# Tuning a nanobody against 3-demethylubiquinone-9 3-methyltransferase

The target is 3-demethylubiquinone-9 3-methyltransferase: MDSARVHNFTFNEAISFMVHCEMQEEIDYYWGKLSADPKAEQCGWLKDKYGLSWQIVPTVMEEMLRDRDKKRLARVTEAFLKMKKFDIEVLKKAYKGESGA

The starting nanobody, numbered sequentially rather than by an antibody scheme: QVQLVESGGGLVQAGGSLRLSCAASGRTFSIAAMGWFRQAPGKEREIVGAIDWSSDNTYYADSVRGRVTISRDYAQNTVYLQMNSLKPEDTAVYYCAALELPDSSSSSYSEIFDYWGQGTQVTVSS

Predicted structure:
Amino acid sequence: MDSARVHNFTFNEAISFMVHCEMQEEIDYYWGKLSADPKAEQCGWLKDKYGLSWQIVPTVMEEMLRDRDKKRLARVTEAFLKMKKFDIEVLKKAYKGESGA
Amino acid sequence: QVQLVESGGGLVQAGGSLRLSCAASGRTFSIAAMGWFRQAPGKEREIVGAIDWSSDNTYYADSVRGRVTISRDYAQNTVYLQMNSLKPEDTAVYYCAALELPDSSSSSYSEIFDYWGQGTQVTVSS
């Protein structure tokens, strides 16, 4: 199960703005500042009051997604598909296998 | 802090074209995105379009899609709004705005965009 199948998200939102965050506090800041439509919140995506789509993405997740270990990728992918706003600690646990053990 | 100065506004006939400029100065390395907004008399300010500073991805409001283009000059930290096929309803004050990257001094403003220019008048005659 990958993000391309979930809600047409990847194909229909080809144009979005992106903010790369290192810390959870930065993610929380931008999410609170920008998100205006709860129904658009999914997998790090939000829509602001102007209708503009944003991705608020932790840099550590981008590193995890480059890992060639299929089991780690599957666990991280399963975890983030259940999220609206990304939670770095939950992603780290899924990556290590703690939530899947 | 970022300072924004718009220029290029003026009077133009319907069907004409106009290019607005927004020169950014100050801590321009802290910009995440820039946007163009407009406010017609008696109306609320509305977005015209925006550009992601890192990717150059652009967004355009439906009311202007296909008639405007946002571009930038990296060397001069300038963003342009090219407007074509202008209509009388495009008459407004046009504002440039910038969203700053996060830092510990984060703004408490409720506005999405942190910095705004003073605006430039565009008048489209029929």

Every structure and outcome here comes from comparing computer predictions, not from measurement.

## A50->L and I112->E

The binder's A50, in CDR2, rests on target F17, while I112, in CDR3, meets target K33, L34, D48, K49 and Y50. With only these two swaps, would predicted binding stay the same?

No, it would fall sharply, and no reliable complex emerges. Leucine may crowd F17, or glutamate may bury a charge beside D48. The starting design remains the reference, the design to beat.

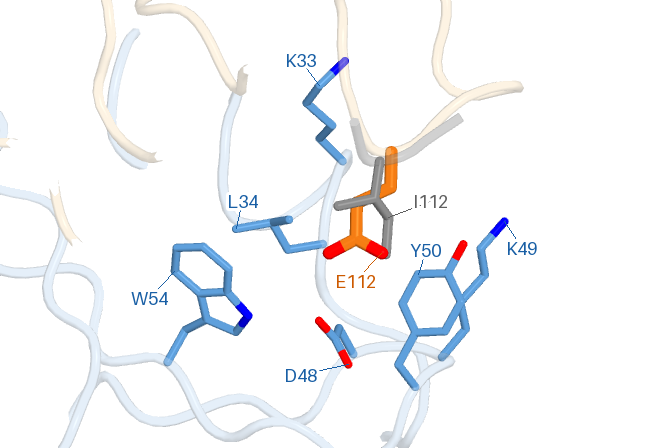
I112->E, with the old side chain gray, the new one orange, and target residues including L34, D48 and Y50 blue. Each close-up shows one of several predicted models, with close polar atoms joined by dashes; some don't hold up in repeat predictions, and the text doesn't count them.

## D52->E and E111->D

D52 in CDR2 touches target F17 and hydrogen-bonds to the M18 backbone; E111 in CDR3 has a backbone hydrogen bond with target K33. What does exchanging these acids do to predicted affinity?

It raises it, and this candidate becomes the reference. E52 keeps the same partners, while D111 forms a salt bridge with target K49 and both packs against and hydrogen-bonds to Y50. The shorter acid probably fits there better, though either swap could contribute.

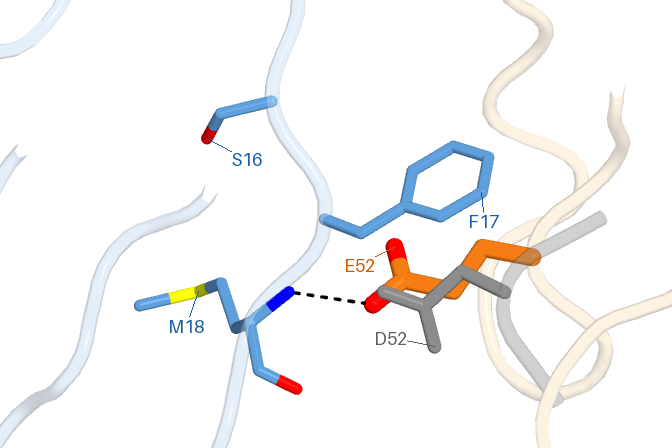
D52->E beside target S16, F17 and M18.

## T58->I and L99->F

T58 in CDR2 grazes target I15, and L99 in CDR3 leans on target W54. Which way does modelled binding move?

Upward, and both swaps are carried forward. I58 stays peripheral, but F99 reaches target Y30 and L34 as well as W54. The larger ring plausibly fills this hydrophobic patch better, although its effect is not isolated.

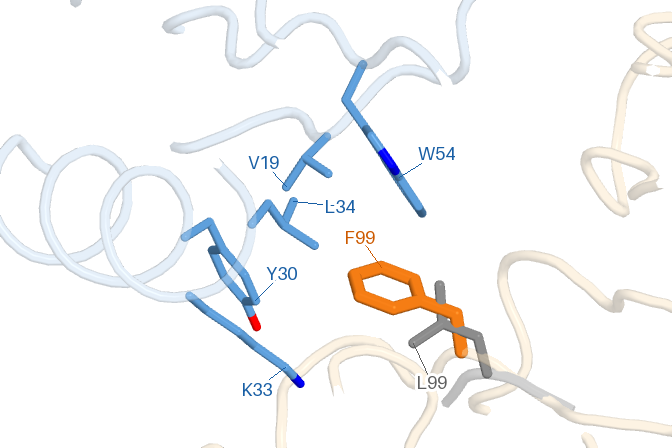
L99->F among target Y30, L34 and W54.

## I51->Y and Y109->D

I51 in CDR2 hardly reaches target F17, while Y109 in CDR3 lies against target K33. Would this candidate outcompete the reference?

Plausibly not: they are predicted to be evenly matched, so the reference stays. Y51 remains marginal and D109 has no lasting contact, suggesting that neither position bears much load here.

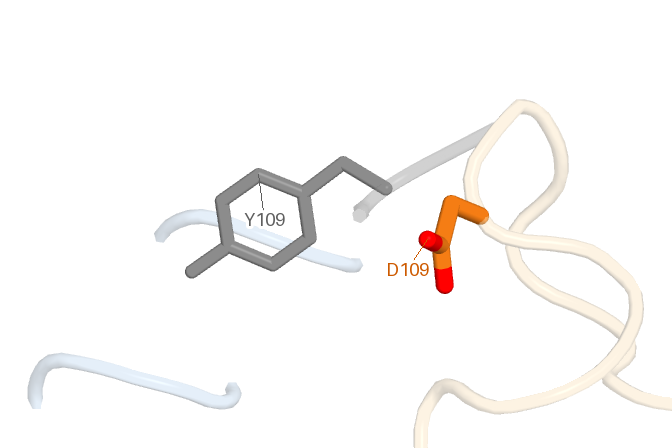
Y109->D, with the old binder overlaid on the new pose and no target residue close enough to draw.

## A33->V and D111->M

A33 in CDR1 sits against target F17, and D111 holds target K49 and Y50. If nothing else changed, would computed binding hold steady?

No, it would drop steeply, with no dependable pose, so neither swap is kept. Methionine cannot form the salt bridge, and branched valine may be too bulky beside F17.

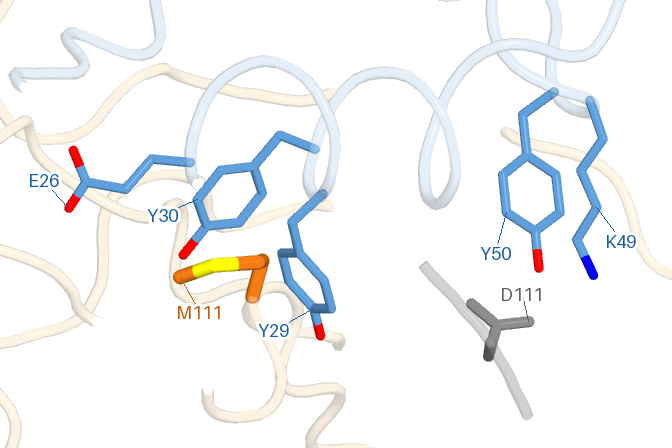
D111->M overlaid on the earlier pose, near target K49 and Y50.

## A33->T and F113->K

A33 touches target F17, and F113 in CDR3 rests on target Y50. What happens to expected affinity?

It falls a long way, and the reference stands. The binder cannot be placed with confidence. Threonine branches like valine, so crowding is again possible, but trading an aromatic ring for charged lysine could be just as costly.

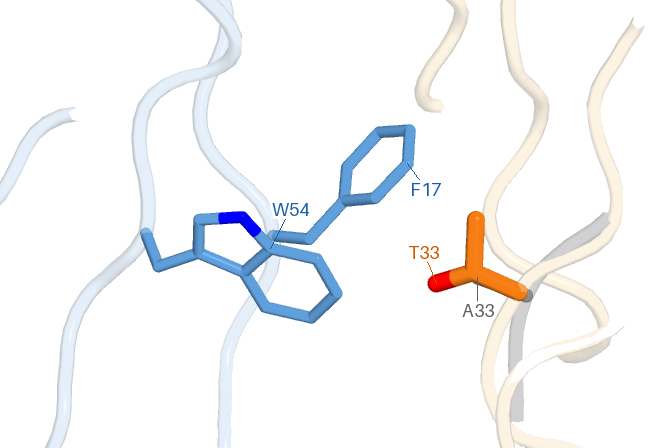
A33->T overlaid on the earlier pose, near target F17 and W54.

## E52->W and L101->Y

E52 contacts target F17 and the M18 backbone, while L101 in CDR3 nestles against target V19 and Y30. In which direction does predicted binding shift?

Far downward, leaving no trustworthy pose, and both swaps are dropped. Tryptophan removes the acid that accepts the backbone hydrogen bond, and either new ring may be too large.

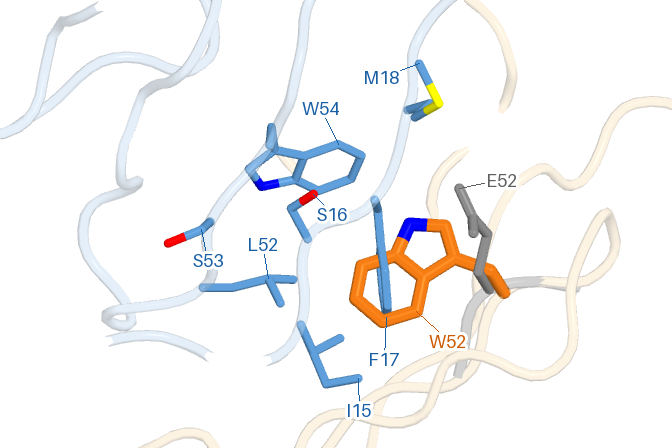
E52->W overlaid on the earlier pose, near target F17, M18 and W54.

## D103->P and I112->P

D103 in CDR3 hydrogen-bonds with target Y29 and Y30 and pairs with the charge of K33. I112 touches target K33, L34, D48 and Y50. Would two prolines beat the reference?

Yes, the prediction favors them, making this the new reference. P103 lies against both Y29 and Y30, P112 adds contact with target K49, and binder P112 and S108 gain backbone hydrogen bonds with K33. One or both prolines may stiffen the loop in a useful shape, outweighing the lost bonds of D103.

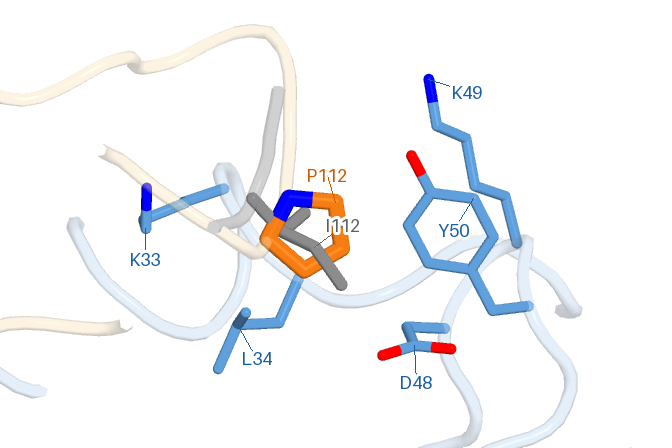
I112->P beside target K33, L34, D48, K49 and Y50.

## D111->N and D114->A

These CDR3 acids form salt bridges, D111 with target K49 and D114 with target K33. Would modelled binding be the same with both neutralized?

No, it would be much weaker, with no convincing complex, and the reference holds. Asparagine keeps roughly the shape of aspartate, so lost charge at one or both sites is a likely cause.

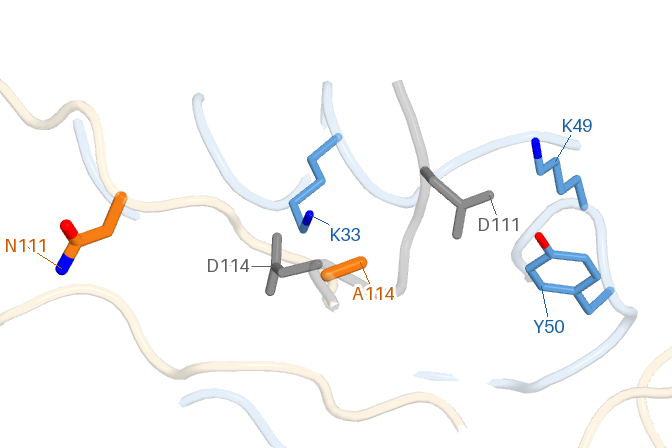
D111->N and D114->A overlaid on the earlier pose, near target K33, K49 and Y50.

## I58->L and D114->L

I58 only brushes target I15, whereas D114 pairs with target K33. What do two leucines do to predicted affinity?

They lower it greatly and are discarded. No reliable pose remains, but the missing salt bridge seems a likelier cause than the mild peripheral swap.

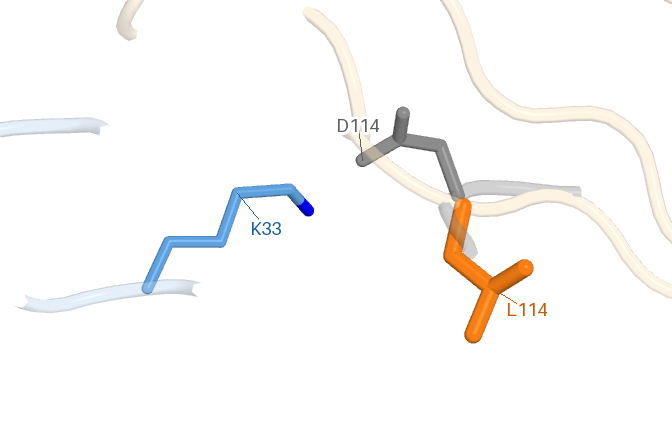
D114->L overlaid on the earlier pose, near target K33.

## E52->D and F99->L

E52 meets target F17 and M18, and F99 spans target V19, Y30, K33 and W54. Which way does computed binding go when both revert?

Downward, so the reference is unchanged. D52 keeps its partners, but L99 loses V19 and binder F113 loses target L52. This fits a preference for the larger ring at 99, without excluding a role for E52.

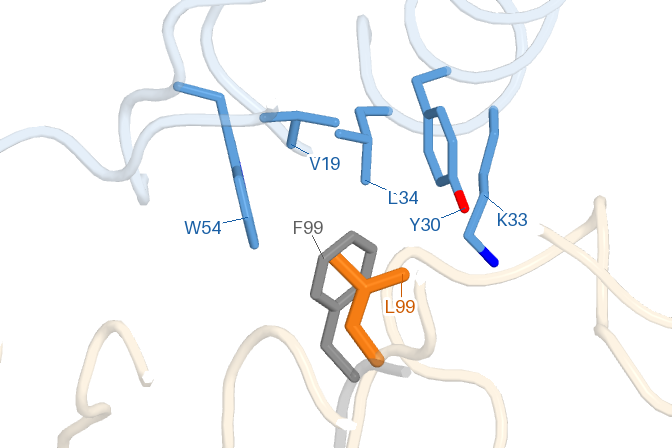
F99->L among target V19, Y30, K33 and W54.

## P103->S and P112->L

P103 rests on target Y29 and Y30; P112 contacts target K33, L34 and D48 through Y50. Would this candidate win out over the reference?

No, it is predicted to lose and is set aside. S103 hydrogen-bonds to Y29 and L112 keeps the same neighbors, yet binder S108 loses its bond to K33. A looser loop may be responsible.

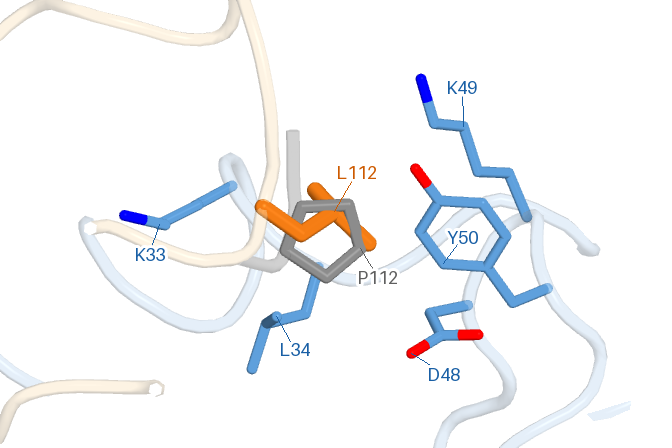
P112->L beside target K33, L34 and Y50.

## E100->T and P112->L

E100 in CDR3 skims target Y30, and P112 has a backbone hydrogen bond with target K33 alongside its packing. Would these swaps leave expected binding unchanged?

No, it would fall heavily, and neither is adopted. T100 stays marginal, binder L112 and S108 lack the backbone bonds to K33, and P103 leaves target Y30. Removing proline may again unsettle the loop, though the contacts do not clearly explain the size of the drop.

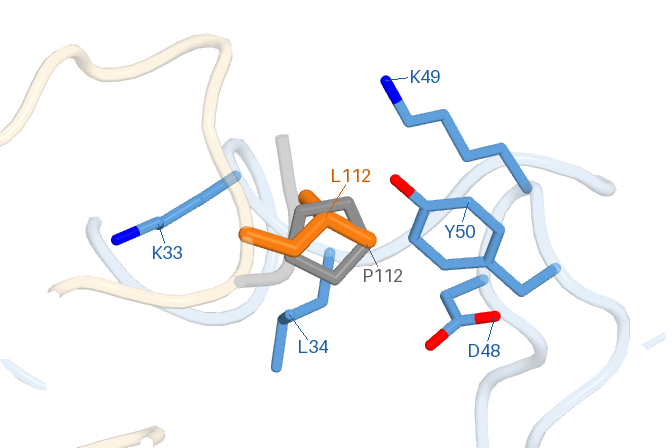
P112->L among target K33, D48 and K49.

## F99->L and Y109->F

F99 covers target V19, Y30, K33 and W54, while Y109 lies along target Y29, G32 and K33. How does modelled affinity respond?

It declines, and the reference stays. F109 keeps those neighbors, but L99 retains only W54. Reduced packing at 99 is again the likelier explanation.

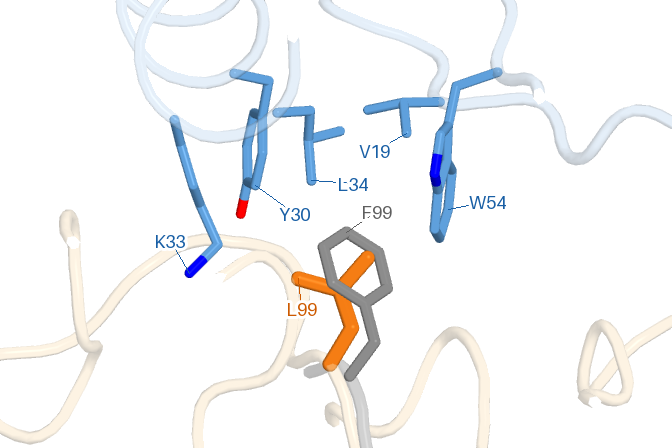
F99->L beside target V19, Y30 and W54.

## I58->L and S108->D

I58 scarcely meets target I15, and S108 in CDR3 shares a backbone hydrogen bond with target K33. Does predicted binding move up or down?

Neither, to any meaningful degree, so the reference is retained. L58 stays peripheral and D108 preserves the bond, which may depend little on its side chain. Since L58 is tolerated here, D114->L probably caused the earlier loss.

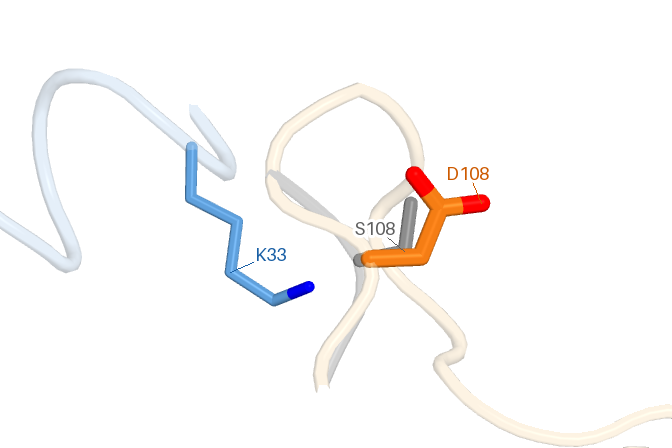
S108->D beside target K33.

## Y109->F and D111->R

Y109 touches target Y29, G32 and K33, and D111 bonds with target K33, K49 and Y50. Could this candidate displace the reference?

No, it is expected to lose badly, with no credible pose. F109 kept its contacts before, so suspicion falls on arginine, which brings a long, positive side chain toward two target lysines.

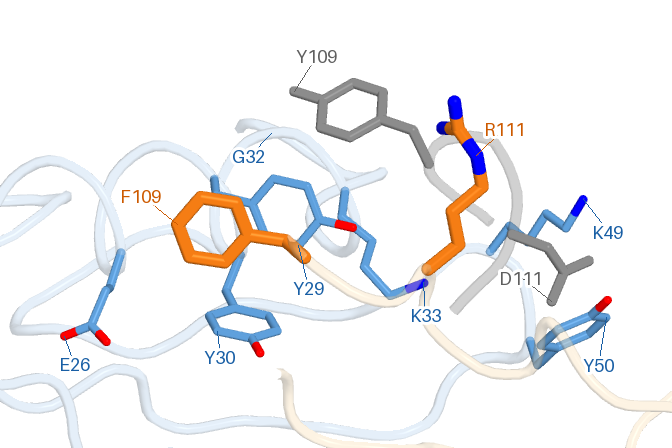
Y109->F and D111->R overlaid on the earlier pose, near target Y29, K33, K49 and Y50.

## What this target wants

The best design carries D52->E, T58->I, L99->F, D103->P, E111->D and I112->P, and is predicted to bind far better than the start: QVQLVESGGGLVQAGGSLRLSCAASGRTFSIAAMGWFRQAPGKEREIVGAIEWSSDNIYYADSVRGRVTISRDYAQNTVYLQMNSLKPEDTAVYYCAAFELPPSSSSSYSDPFDYWGQGTQVTVSS

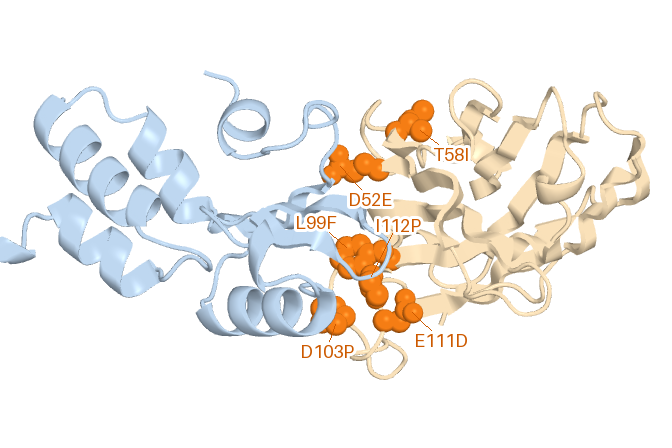
The final complex, with the target pale blue, the binder pale orange and side chains that differ from the start as orange spheres.

The predictions favor aspartates at binder positions 111 and 114, facing target K49 and K33, and phenylalanine at 99 against target V19, Y30 and W54. They also favor prolines at 103 and 112, which may brace CDR3. Around target F17, they favor small A33 and A50, with E52 reaching the target's M18 backbone, while binder F113 covers target Y50. Binder positions 51, 58, 108 and 109 appear more forgiving.

Because the swaps came in pairs, these individual preferences remain inferences. Taken together, the predictions argue against neutralizing or reversing the charges at 111 and 114, adding bulk around target F17, and placing charged side chains at 112 or 113.